# A nanobody against a DUF1659 protein, substitution by substitution

The starting design is a nanobody that sits on a DUF1659 domain-containing protein from Bacillales, holding it mainly through CDR2 and CDR3. Every structure and outcome here is a model's prediction, plausible but untested by experiment.

Target sequence: MADQIPVSSTLRIDFETGLTEKGDIAFKRRSFTNIKTEATAEQLFSTAVAISSVQNYPMSEVTRVDTYSLIG

Starting nanobody: QVQLQESGGGLVQAGGSLRLTCALSERDFSIKAVGWFRQPPGKEREFVASLSGVFDYPHYTDSVKGRFTISRDNAENTLYLQMNSLKTEDTAVYYCAAGRRGKSVRAEYFDYWGQGTQVTVSS

Numbering runs sequentially along each chain rather than following an antibody scheme.

In CDR2, Ser52 and His59 hydrogen-bond to the target's Glu16, while Val54, Phe55 and Tyr57 cover the target's Pro58 to Ser60 and its surroundings. CDR3, from Lys103 to Arg106, follows the target's Lys22 to Ile25, joined to it partly backbone to backbone. From CDR1, Lys32 forms a salt bridge with the target's Glu61.

## The contact points of CDR3 and CDR2

The first candidate, V105M in CDR3, comes out behind the starting design in the prediction. Valine rests against the target's Leu19 and Gly23 and makes a backbone hydrogen bond to Gly23. With the longer, more flexible methionine, the model cannot place the nanobody reliably, so no new contacts can explain the loss. Valine stays.

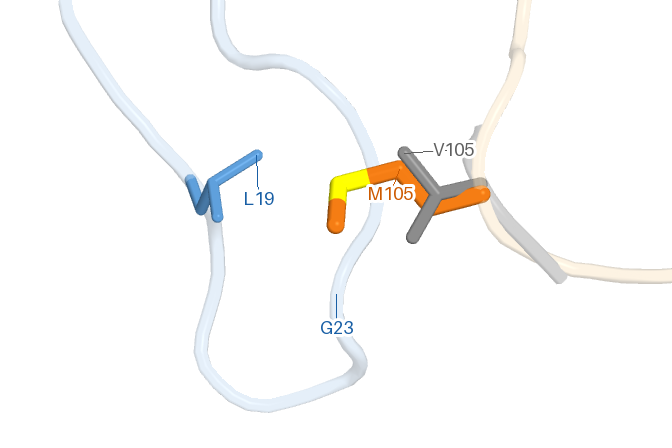
V105M beside the target's Leu19 and Gly23, with the old side chain in gray, the new one in orange and target residues in blue. Each close-up shows one of several predicted models, with close polar atoms joined by dashes; the description keeps to bonds found in a majority of the models.

F55A and Y57H, both in CDR2, are together predicted to strengthen binding. Phenylalanine lay against the target's Val49 and Met59; alanine gives up that packing but forms a backbone hydrogen bond to Met59. Histidine keeps tyrosine's contacts with the target's Glu16 and Pro58. Less bulk may let the loop settle against the target's backbone, though neither substitution can be credited alone. The pair becomes part of the best design so far.

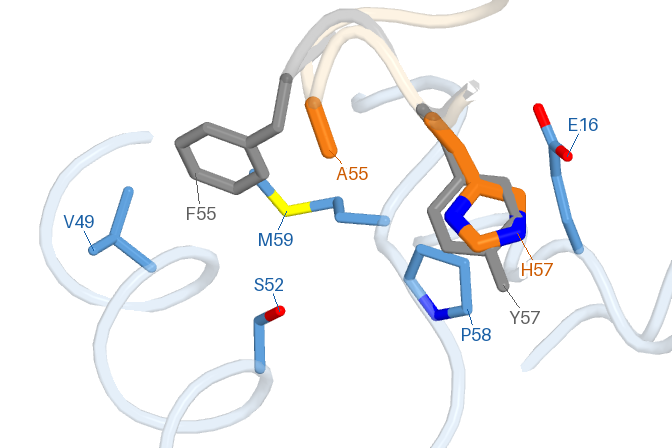
F55A and Y57H with the target's Glu16, Val49, Ser52, Pro58 and Met59.

Adding V54L increases predicted affinity. Valine at this point touches the target's Met59 and Ser60, with a backbone hydrogen bond to Ser60. Leucine keeps all that, reaches Glu61 and the helix residue Phe45, and adds a backbone bond to Met59. Its extra carbon seems to fill hydrophobic space that valine leaves open, and it is carried forward.

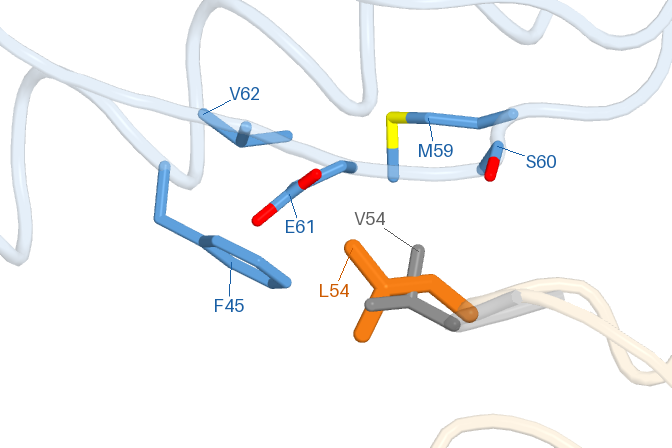
V54L among the target's Phe45, Met59, Ser60, Glu61 and Val62.

With S52F and Y109L, the modelled interaction gets weaker, and both are dropped. Phe52 lies against the target's Ile25, Phe27 and Ser60 but lacks serine's hydroxyl for bonding to Glu16, a plausible cost. CDR3's position 109 makes no lasting target contact before or after, although it could still affect the loop's shape.

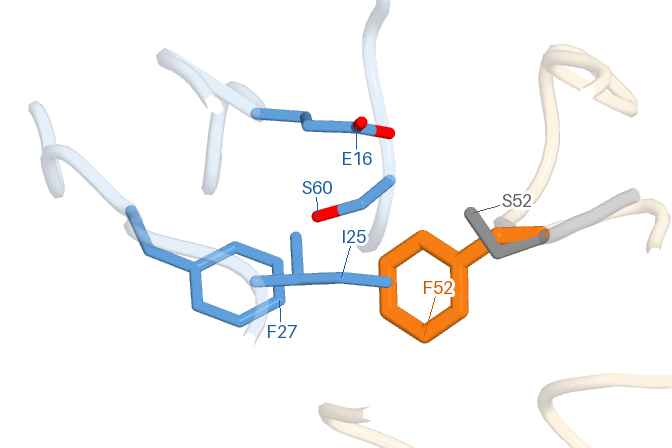
S52F with the target's Glu16, Ile25, Phe27 and Ser60.

The candidate carrying S52T and V105L comes out ahead in the prediction. Threonine preserves the hydrogen bond to the target's Glu16 and adds a methyl group, gaining contact with Ile25. Leu105 no longer packs against the target's Gly23 but keeps the backbone bond to it and the contact with Leu19. Their separate contributions are unknown, and both join the best design so far.

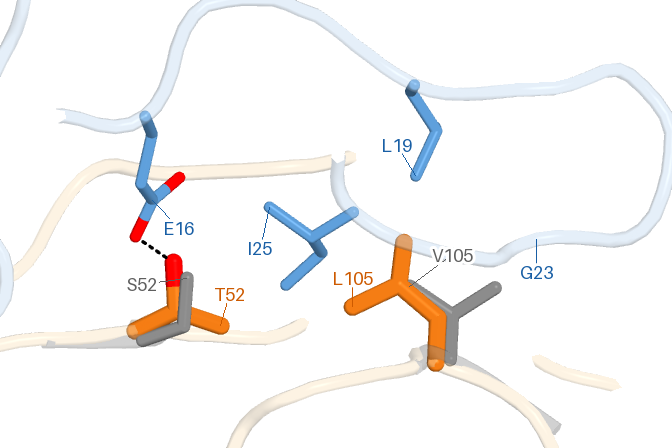
V105L and S52T with the target's Glu16, Leu19, Gly23 and Ile25.

## Around the target's Met59 and Leu19

Predicted binding is much weaker with T52F and L54I. Phe52 again trades the hydrogen bond to the target's Glu16 for nonpolar contacts. Ile54 touches the same target residues as leucine, whose reach now includes Val62, but loses the backbone bond to Met59. Either missing bond could matter, and the pair is discarded.

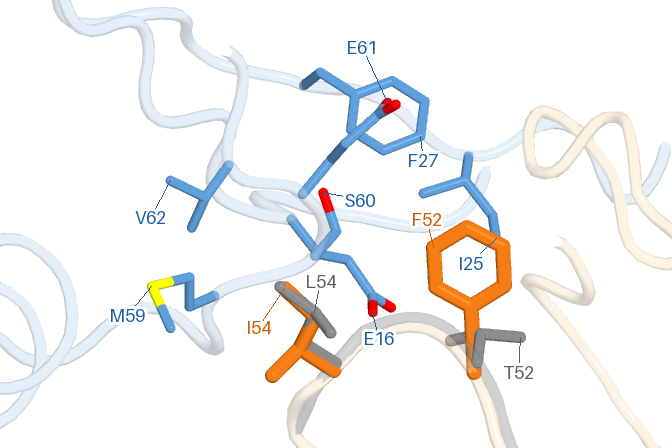
L54I and T52F with the target's Glu16, Ile25, Phe27 and Met59 through Val62.

A55P with L105I falls far behind the best design so far in the prediction. Ala55 touches the target's Pro58 and bonds to Met59's backbone. Proline, which has no backbone NH to donate, makes no lasting contact, and neighbouring Leu54 loses much of its hold. Ile105 retains leucine's contacts and adds packing against the target's Gly23, so suspicion falls on the proline, without proof.

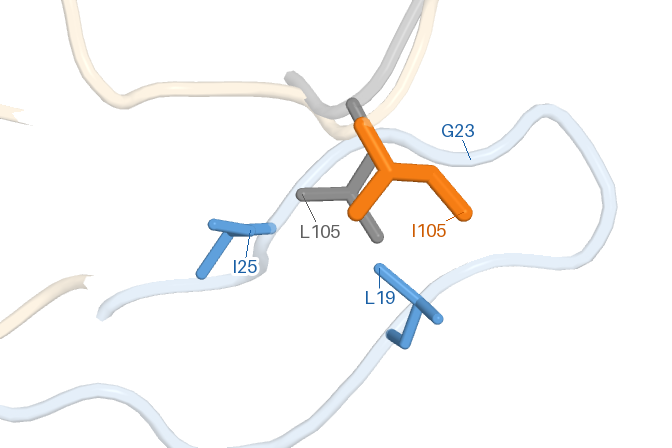
L105I beside the target's Leu19, Gly23 and Ile25.

Combining L54M and L105F sharply decreases predicted affinity. The leucines served separate nonpolar patches, at the target's Phe45 and Leu19. With a flexible methionine and a bulky ring in their place, the model finds no trustworthy arrangement, leaving the cause open. Both leucines stay.

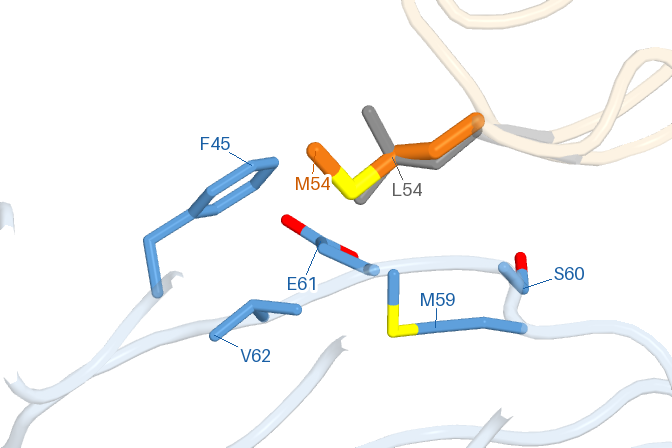
L54M with the target's Phe45 and Met59 through Val62.

## The acidic residues and their neighbours

H59R and S104Y are predicted to weaken binding substantially and are not kept. Arg59 turns histidine's hydrogen bond with the target's Glu16 into a salt bridge and touches Ile25, which looks attractive. But Tyr104 only grazes the target's Asp24, where serine hydrogen-bonded to both Asp24 and Gly23, and Leu105 loses its backbone bond to Gly23. The large ring may unsettle CDR3.

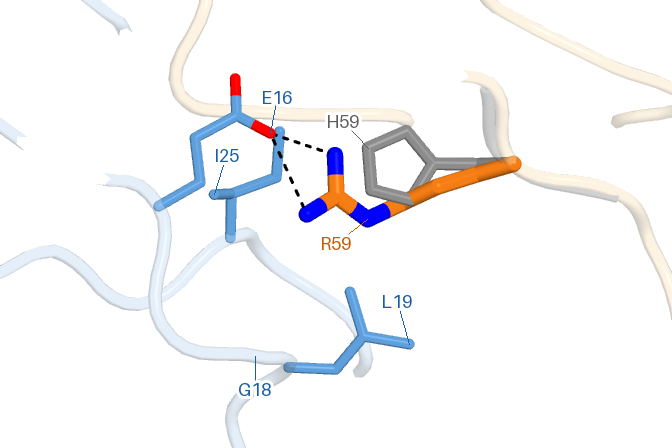
H59R near the target's Glu16, Gly18, Leu19 and Ile25.

The modelled interaction also gets much weaker with K32N and G53Q, so both are left out. By now the nanobody's Lys32 only brushes the target's Glu61, and Gly53 lightly meets Glu16, Met59 and Ser60. The candidate yields no dependable pose. Glutamine might crowd a spot that suits glycine, but the lost lysine charge could matter too.

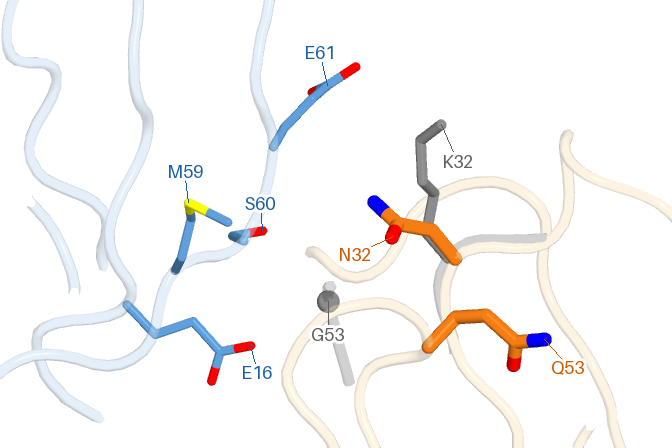
G53Q and K32N, laid onto the earlier design's pose, with the target's Glu16, Met59, Ser60 and Glu61.

On its own, L105F leaves predicted binding far weaker. The ring keeps contact with the target's Leu19 and reaches Ile25, but the backbone bond to Gly23 disappears, as does Ser104's bond to that glycine. Phenylalanine appears too bulky to let the backbones meet, and leucine remains.

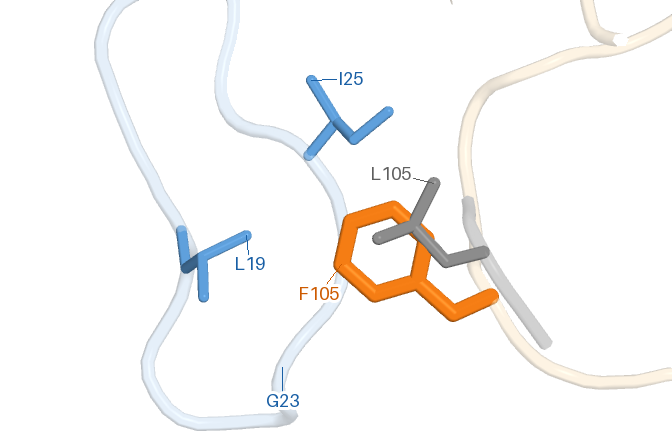
L105F beside the target's Leu19, Gly23 and Ile25.

T52F paired with K103F comes out behind in the prediction and is set aside. Phe52 touches the target's Glu16, Ile25, Phe27 and Ser60, but threonine's hydrogen bond is gone. Phe103 preserves the backbone bond to the target's Ile25 while losing lysine's contact with Phe27, so the added ring finds no aromatic partner.

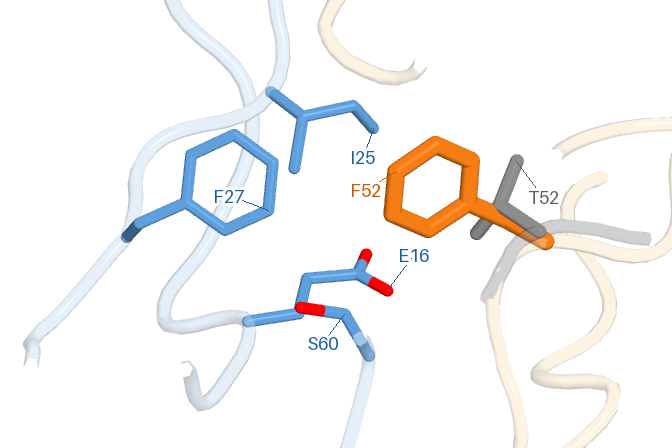
T52F with the target's Glu16, Ile25, Phe27 and Ser60.

Predicted affinity decreases steeply with H59V alone. Valine touches the target's Leu19 but cannot replace histidine's hydrogen bond to Glu16, and His57 loses its contact with that glutamate too. A new bond to it from Gly53's backbone apparently does not compensate. His59 stays, and its polar contact looks valuable.

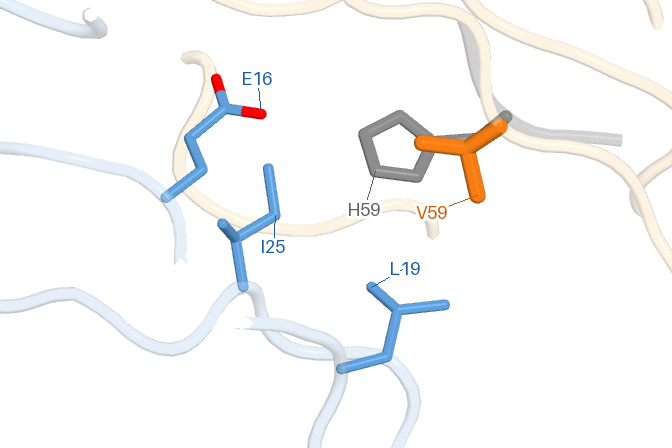
H59V with the target's Glu16, Leu19 and Ile25.

## Along the target's strands

Reverting position 54 with L54V is predicted to weaken binding. The shorter side chain loses the target's Phe45, Glu61 and Val62, and the backbone bond to Met59 goes as well. This mirrors the earlier gain and supports the idea that leucine's reach matters, so it is retained.

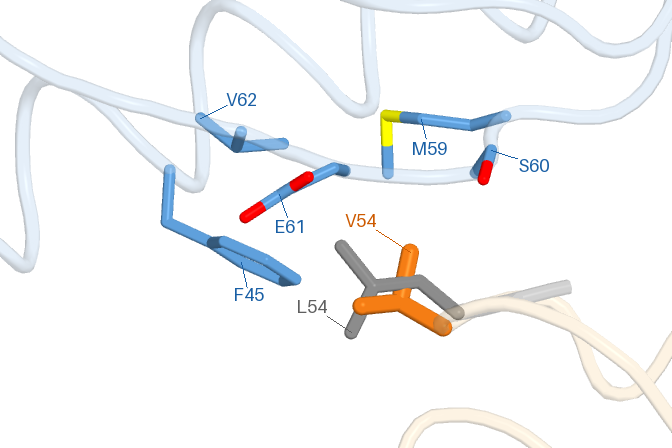
L54V among the target's Phe45 and Met59 through Val62.

The CDR3 pair G102Y and S104A lands far behind in the prediction. Glycine only skimmed the target's Ile25 and Phe27, whereas tyrosine meets Phe27, Ser60 and Glu61 and hydrogen-bonds to Ser60. Ala104 bonds to the target's Gly23 through its backbone but loses Asp24. Elsewhere, Lys103's backbone bond to Ile25 and His59's bond to Glu16 vanish, suggesting that the new contacts displace more useful ones. Neither substitution is kept.

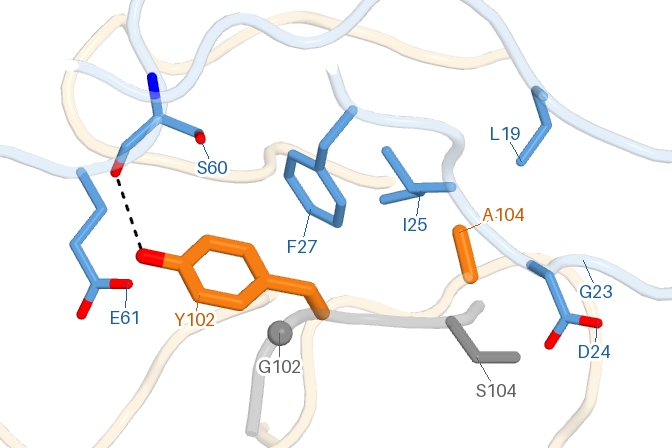
G102Y and S104A with the target's Leu19, Gly23, Asp24, Ile25, Phe27, Ser60 and Glu61.

With T52Y and G102Y, the modelled interaction gets far weaker, and the best design so far stands. Tyr52 touches the target's Ile25 and Ser60, but its hydroxyl, much farther from the backbone than threonine's, does not bond to Glu16. Tyr102 this time has no lasting target contact, so it seems to add bulk without return.

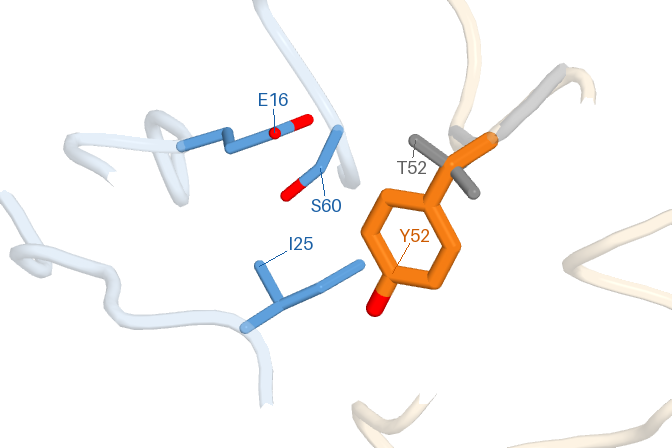
T52Y with the target's Glu16, Ile25 and Ser60.

S104R together with R106L is predicted to weaken binding greatly. The salt bridge to the target's Asp24 moves from position 106 to 104, serine's hydrogen bonds disappear, and Leu106 hardly reaches the target's Lys22, against which arginine rested. Keeping a positive charge near Asp24 is apparently not enough, and the pair is dropped.

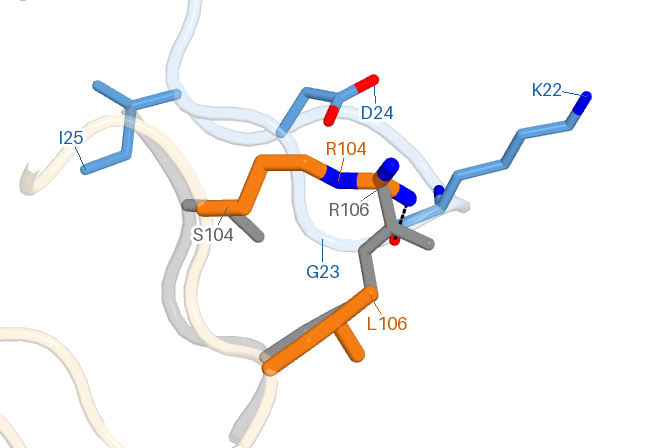
S104R and R106L with the target's Lys22 through Ile25.

## What this target wants

The best design overall carries S52T, V54L, F55A, Y57H and V105L. Its predicted binding is far stronger than the starting design's, with moderate confidence in the modelled interface.

Final nanobody: QVQLQESGGGLVQAGGSLRLTCALSERDFSIKAVGWFRQPPGKEREFVASLTGLADHPHYTDSVKGRFTISRDNAENTLYLQMNSLKTEDTAVYYCAAGRRGKSLRAEYFDYWGQGTQVTVSS

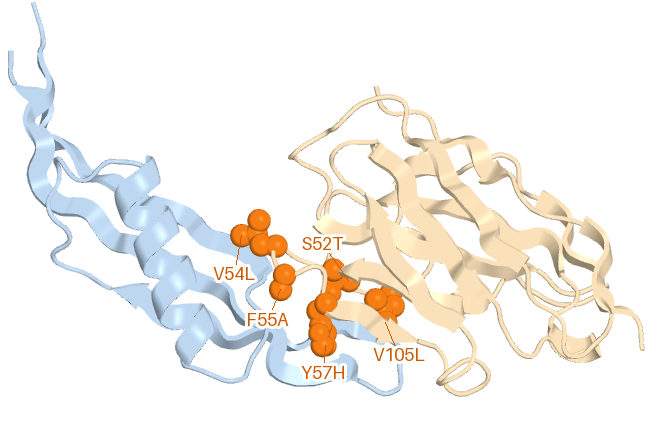
The final complex, with the target in pale blue, the nanobody in pale orange and side chains that differ from the start as orange spheres.

In CDR2, the predictions favor leucine at 54, reaching the target's Phe45 while its backbone pairs with Met59 and Ser60. Beside it, they favor Ala55 and His57, which were introduced together. The target's Glu16 wants hydrogen-bond partners, here a small hydroxyl at 52 and histidine at 59.

In CDR3, they favor close backbone contact with the target's Gly23 and Ile25, supported by Lys103 against Phe27, a small polar Ser104 and a charged Arg106 at Asp24, and a compact aliphatic residue at 105 against Leu19.

The clearest things to avoid are phenylalanine or methionine at 105 and valine at 54 or 59. Aromatic rings at 52 and 102 to 104, proline at 55 and glutamine at 53 also look unfavorable, though each appears only in paired substitutions. Across these predictions, extra packing seldom pays when it costs an existing hydrogen bond.